# A nanobody against PilZ, step by step

We began with a 112-residue nanobody resting against the pilus assembly protein PilZ from Betaproteobacteria, possibly just one domain of it. Every structure and change in affinity you will meet here was computed, and none was measured.

Target: MSGNILKVGFSNKNELAKAYIKQFKNGGIFVLDNHTLELGDEVFLIISLPEGNEPLAISGKVFWVSPSSAVGYRAGIGVQFNADRAGQDARSRIEVMLGGLLQNNMLEYYTF

Starting nanobody: EVQLVESGGGLVQAGGSLRLSCVASGISSLGRVMAWYRQPPGNERDWVATIGGDTTVYADSVKGRFTVSRDNAKNTLYLQMNSLEPEDTATYYCWDYDREIWGQGTLVTVSS

Numbering ran sequentially along each chain, without an antibody scheme. On the target's strands, the binder's V33 in CDR1 lay against F44, T55 in CDR2 against K7 and I46, and Y97 in CDR3 against F44 and A57.

The framework met a target loop. Binder Y37 touched and hydrogen-bonded to E54, W47 covered N53, E54 and P55, and D60 made a backbone hydrogen bond to N53. This design was our initial running best.

## 1. G53W

The first step put tryptophan at G53 in CDR2, which had only grazed target I5. Predicted affinity decreased. The variant had no reliable placement on the target, perhaps because this loop needed glycine's flexibility or lacked room for a large ring.

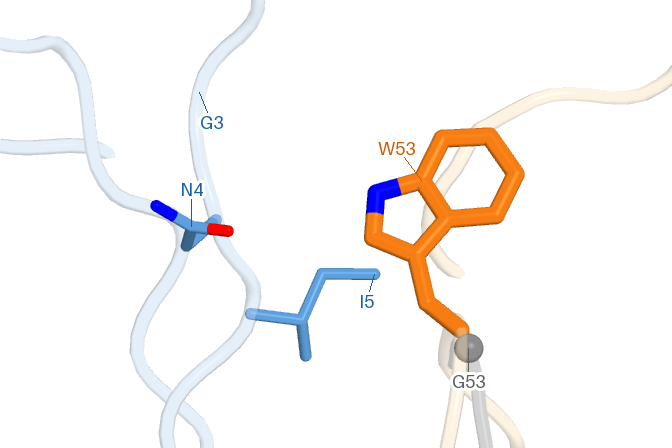
G53W is overlaid on the earlier pose near target G3, N4 and I5, with the old residue gray, the new orange and the target blue. Each close-up shows one of several predicted models, with close polar atoms joined by dashes; the discussion ignores those that don't recur across predictions.

## 2. Y97I

Next, isoleucine replaced the CDR3 tyrosine that lay against target F44 and A57. This was expected to reduce affinity, and the pose became uncertain. A short, branched side chain may have been unable to reach as far as the ring had.

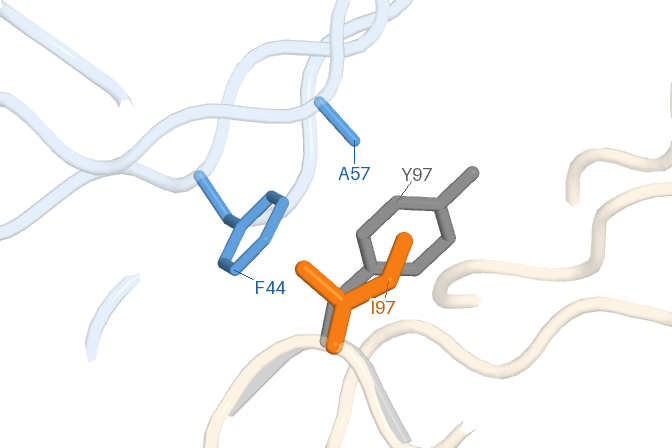
Y97I is overlaid on the earlier pose beside target F44 and A57.

## 3. D98G

Its neighbor D98, which just brushed target F44, became glycine. Predicted affinity was essentially unchanged, and the running best stayed. Glycine made no lasting contact, so the aspartate had probably contributed little.

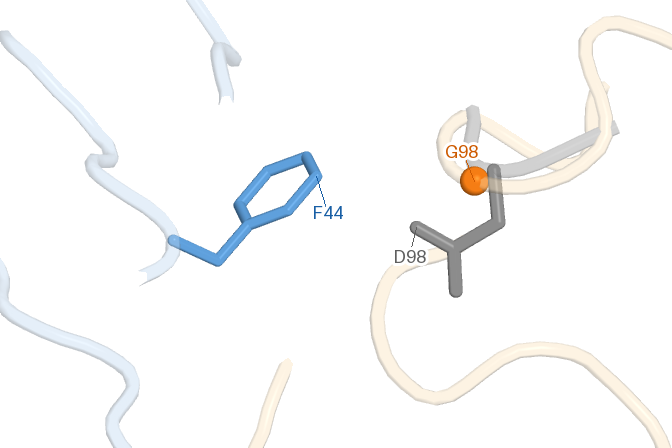
D98G is shown with target F44.

## 4. R32L, V33I and G52L

Three aliphatic side chains then went in together. In CDR1, R32 had skimmed target I5, F44 and S59, while V33 rested on F44; in CDR2, G52 had skimmed I5 and I46.

Predicted affinity fell, and no dependable pose emerged. Added bulk may have crowded this hydrophobic surface, though we could not blame any one substitution.

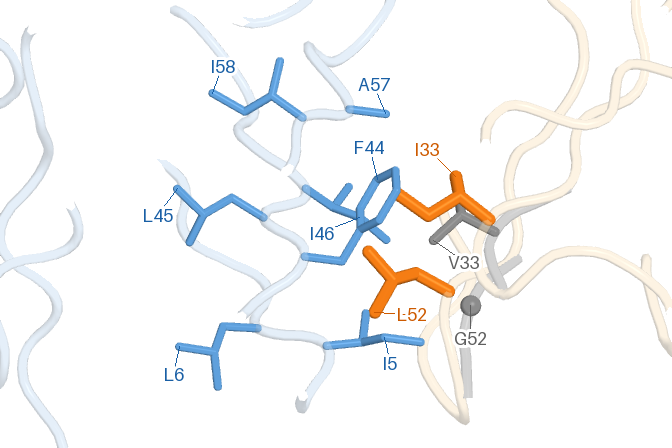
V33I and G52L are overlaid on the earlier pose, with target residues including I5, F44 and I46.

## 5. V33S, G53L and T55I

Here the binder's V33, on target F44, became serine; G53, near I5, became leucine; and T55, on K7 and I46, became isoleucine. The combination was expected to reduce affinity, and its placement was unclear. Losing valine's nonpolar contact or restricting the glycine position could each have contributed.

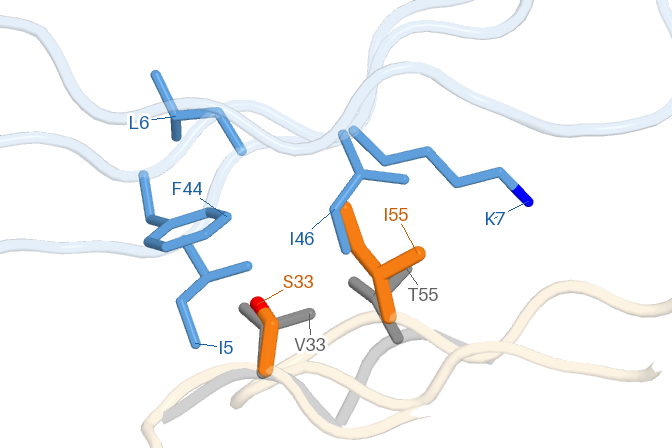
T55I and V33S are overlaid on the earlier pose, with target residues including K7, F44 and I46.

## 6. V33T and D98E

This step concerned target F44, which V33 pressed against and D98 hardly reached. With threonine and glutamate in their places, predicted affinity decreased and the pose was unresolved. Threonine resembles valine in shape, but its hydroxyl may have suited the aromatic surface poorly. The glutamate's share remained unknown.

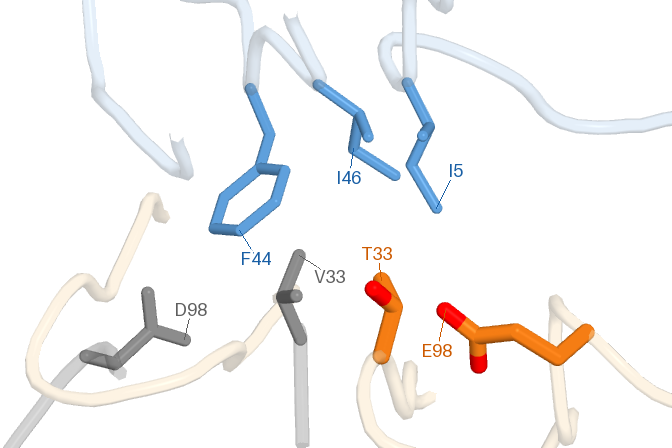
V33T and D98E are shown with target I5, F44 and I46.

## 7. G53Y and T56K

Back in CDR2, tyrosine replaced G53 and lysine replaced T56, which had lightly touched target I5 and K7, respectively. Predicted affinity dropped, with no trustworthy pose. The new lysine might have repelled K7, and all the variants with a bulky residue at binder position 53 had now lost ground.

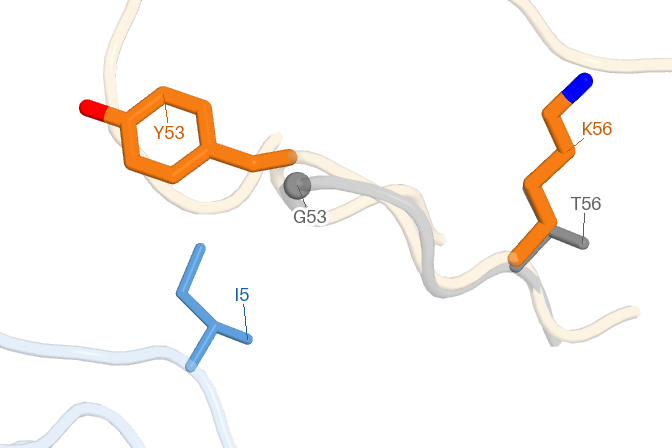
T56K and G53Y are overlaid on the earlier pose near target I5.

## 8. G52I and D98N

Now G52, at the edge of target I5 and I46, became isoleucine, and D98, at the edge of F44, became asparagine. The pair was expected to reduce affinity, and the binder found no clear position. Since removing the aspartate had mattered little, isoleucine's bulk seemed the likelier cause.

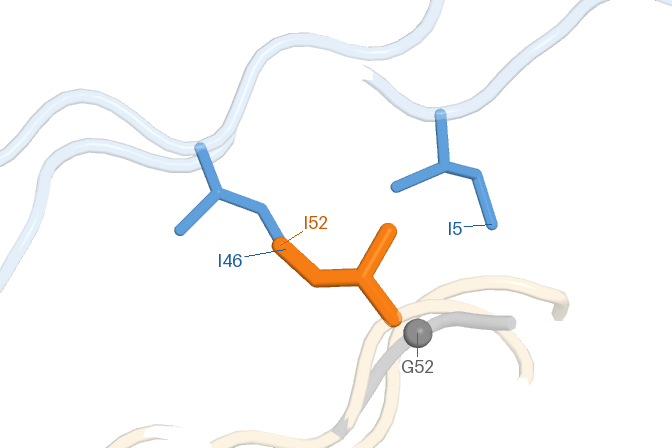
G52I is overlaid on the earlier pose beside target I5 and I46.

## 9. G52S

The same glycine, with its faint contact to target I5 and I46, was changed to serine alone. Predicted affinity decreased, and the pose was again doubtful. Serine is small, so its polarity may have been the difficulty between these hydrophobic residues.

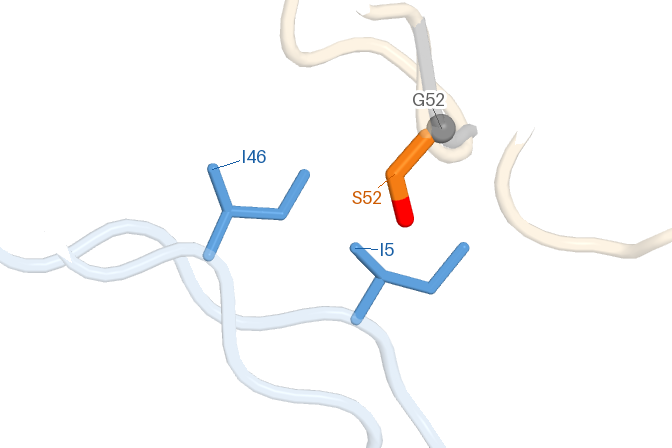
G52S is overlaid on the earlier pose beside target I5 and I46.

## 10. G52V, A59N and Y97R

Valine then replaced G52, near target I5 and I46. Asparagine replaced CDR2's A59, which had grazed target N53, and arginine replaced Y97, which lay on target F44 and A57. Predicted affinity increased, and all three substitutions entered the running best.

V52 nestled against F44 and I46, R97 hydrogen-bonded to the backbone of target A57, and N59 held no steady contact. Elsewhere, binder R32 settled onto F44, and T56 gained a backbone hydrogen bond to K7. Valine plausibly filled a small hydrophobic space while arginine supplied a long-reaching donor, but their effects were not separated.

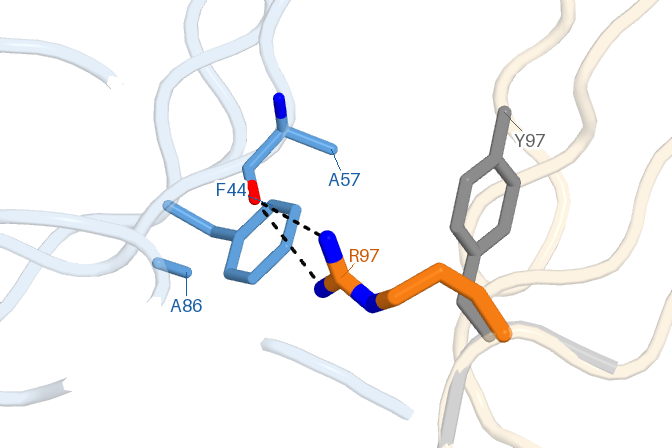
Y97R is shown with target F44, A57 and A86, the old binder overlaid on the new pose.

## 11. T55V

In this running best, binder T55 lay against target I5, K7 and I46. Changing it to valine was expected to enhance affinity, and the substitution was kept.

V55 retained those partners, and binder R32 also reached target M1. Trading a hydroxyl for a methyl preserved the shape and probably better matched the isoleucines and the hydrocarbon stem of the lysine.

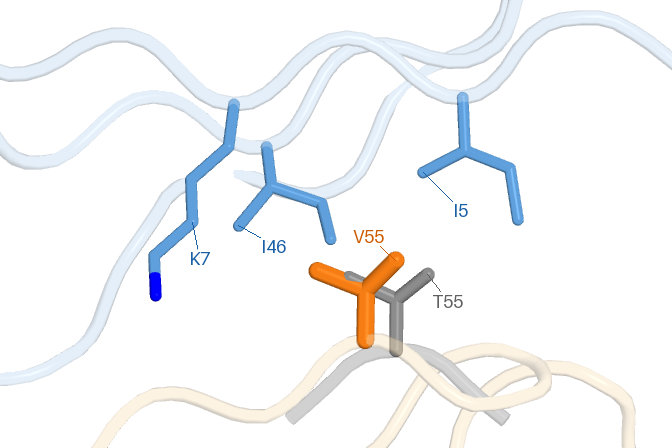
T55V is shown with target I5, K7 and I46.

## 12. R32F, V55G and V57E

Next, R32, on target M1 and F44, became phenylalanine. V55, on I5, K7 and I46, became glycine, and CDR2's V57, on target P55, became glutamate.

Predicted affinity decreased sharply, and no credible pose remained. Removing one valine and putting a charge in place of another probably disrupted the hydrophobic face, although the phenylalanine's role could not be read here.

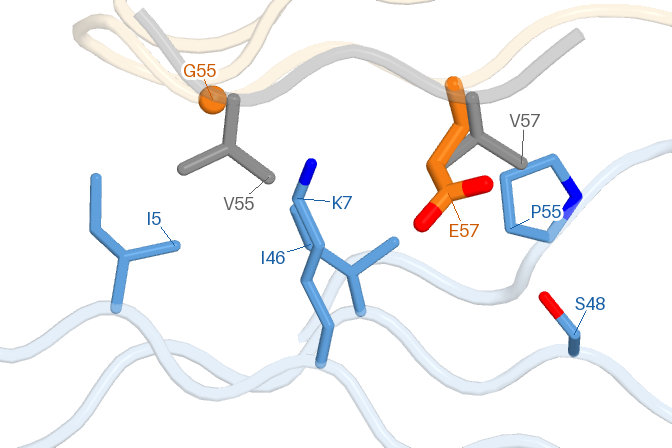
V57E and V55G are shown with target residues including I5, K7, I46 and P55.

## 13. V52R and R97V

This step exchanged V52, which sat on target F44 and I46, with R97, which bonded to the backbone of target A57. The swap was expected to reduce affinity greatly, and it left the pose undetermined. Arginine likely forced a large, charged group into a nonpolar space, while valine had no side-chain donor for the hydrogen bond.

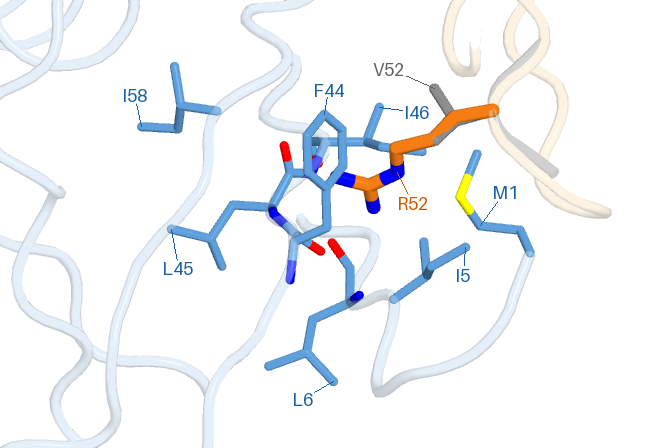
V52R is overlaid on the earlier pose, with target residues including I5, F44 and I46.

## 14. R32S, T50G and R97W

Serine replaced R32, which rested on target M1 and F44. Glycine replaced CDR2's T50, which just reached target P55, and tryptophan replaced R97, the partner of target A57's backbone.

Predicted affinity fell steeply, without a convincing pose. Serine offered little surface to F44, and a rigid tryptophan may have been unable to reproduce arginine's bond. The glycine's part was unclear.

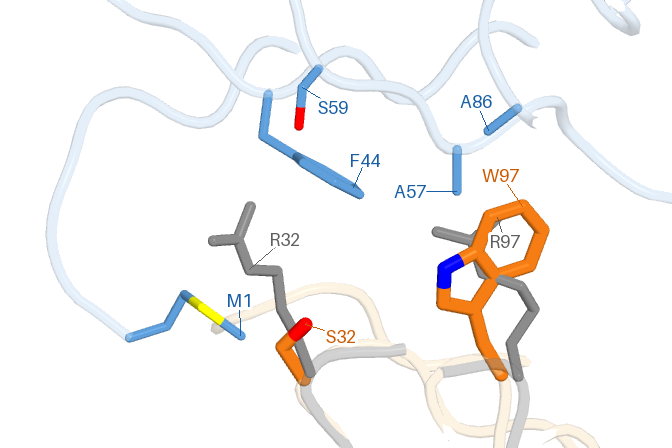
R97W and R32S are overlaid on the earlier pose, with target residues including M1, F44 and A57.

## 15. R32F and N59T

Phenylalanine again replaced R32, on target M1 and F44, this time alongside threonine at N59, which had brushed target N53. Predicted affinity increased, and both substitutions joined the running best.

F32 lay against I5 and F44, while T59 had no persistent contact. An aromatic ring on that nonpolar patch was the likelier explanation, though it was not tested alone. This also suggested that step 12 had suffered from its other substitutions.

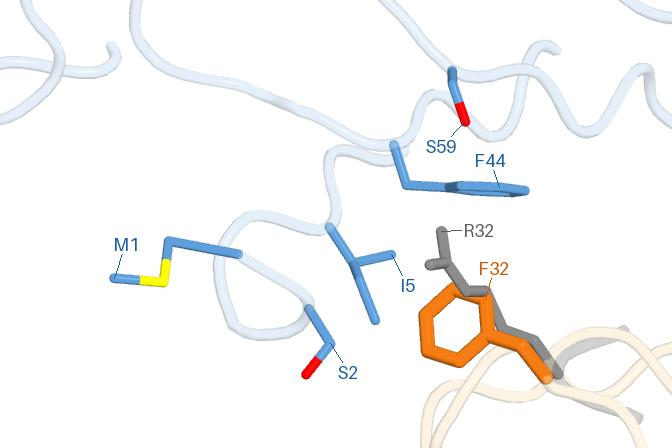
R32F is shown with target residues including M1, I5 and F44.

## 16. V52I and V57L

Two binder valines each gained a carbon: V52, on target I5, F44 and I46, became isoleucine, and V57, on target I46 and P55, became leucine. Predicted affinity decreased.

L57 kept its partners, but I52 held only F44 and I46. Binder F32 also lost I5, and V55 lost K7. The larger side chains may have nudged the binder away from that target strand.

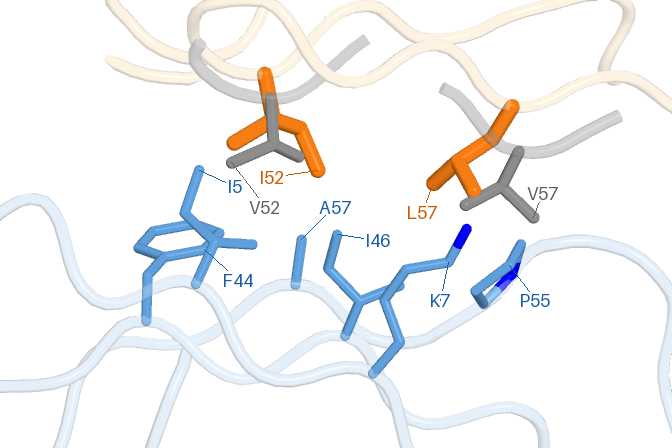
V52I and V57L are shown with target residues including I5, K7, F44, I46 and P55.

## What this target wanted

The best design overall came from step 15 and carried R32F, G52V, T55V, A59T and Y97R. Its predicted affinity was far above that of the start, with moderate confidence in the modelled interface.

Final nanobody: EVQLVESGGGLVQAGGSLRLSCVASGISSLGFVMAWYRQPPGNERDWVATIVGDVTVYTDSVKGRFTVSRDNAKNTLYLQMNSLEPEDTATYYCWDRDREIWGQGTLVTVSS

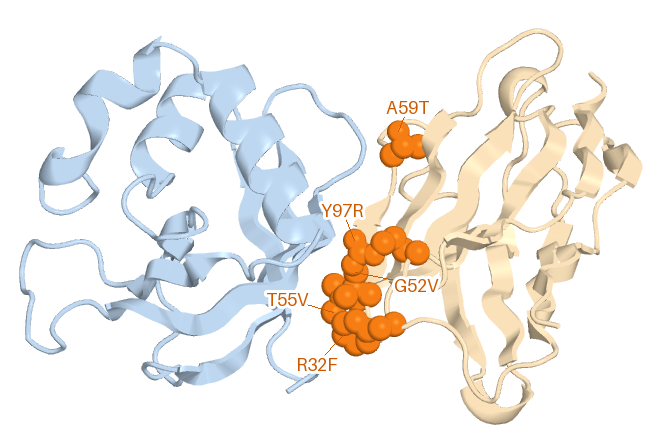
The final complex shows the target in pale blue, the binder in pale orange and the side chains that differ from the start as orange spheres.

So what should we take away? The predictions favored a close-fitting nonpolar face over target I5, F44 and I46, extending to K7 and P55. The binder supplied it with an aromatic ring at 32 and compact valines at 33, 52, 55 and 57, with T55V the only gain isolated to one substitution.

Around that face, the favored design had framework Y37 hydrogen-bonded to target E54, and W47 against E54 and P55. In CDR3, R97 reached the backbone of target A57, and E100 formed a salt bridge with R85 on a target helix.

The predictions argued against polar or oversized side chains at the valine positions, bulk at binder G53, and hydrophobic replacements at 97, although much of that evidence came from combined substitutions. On this surface, they favored hydrophobic side chains only where the size also fit.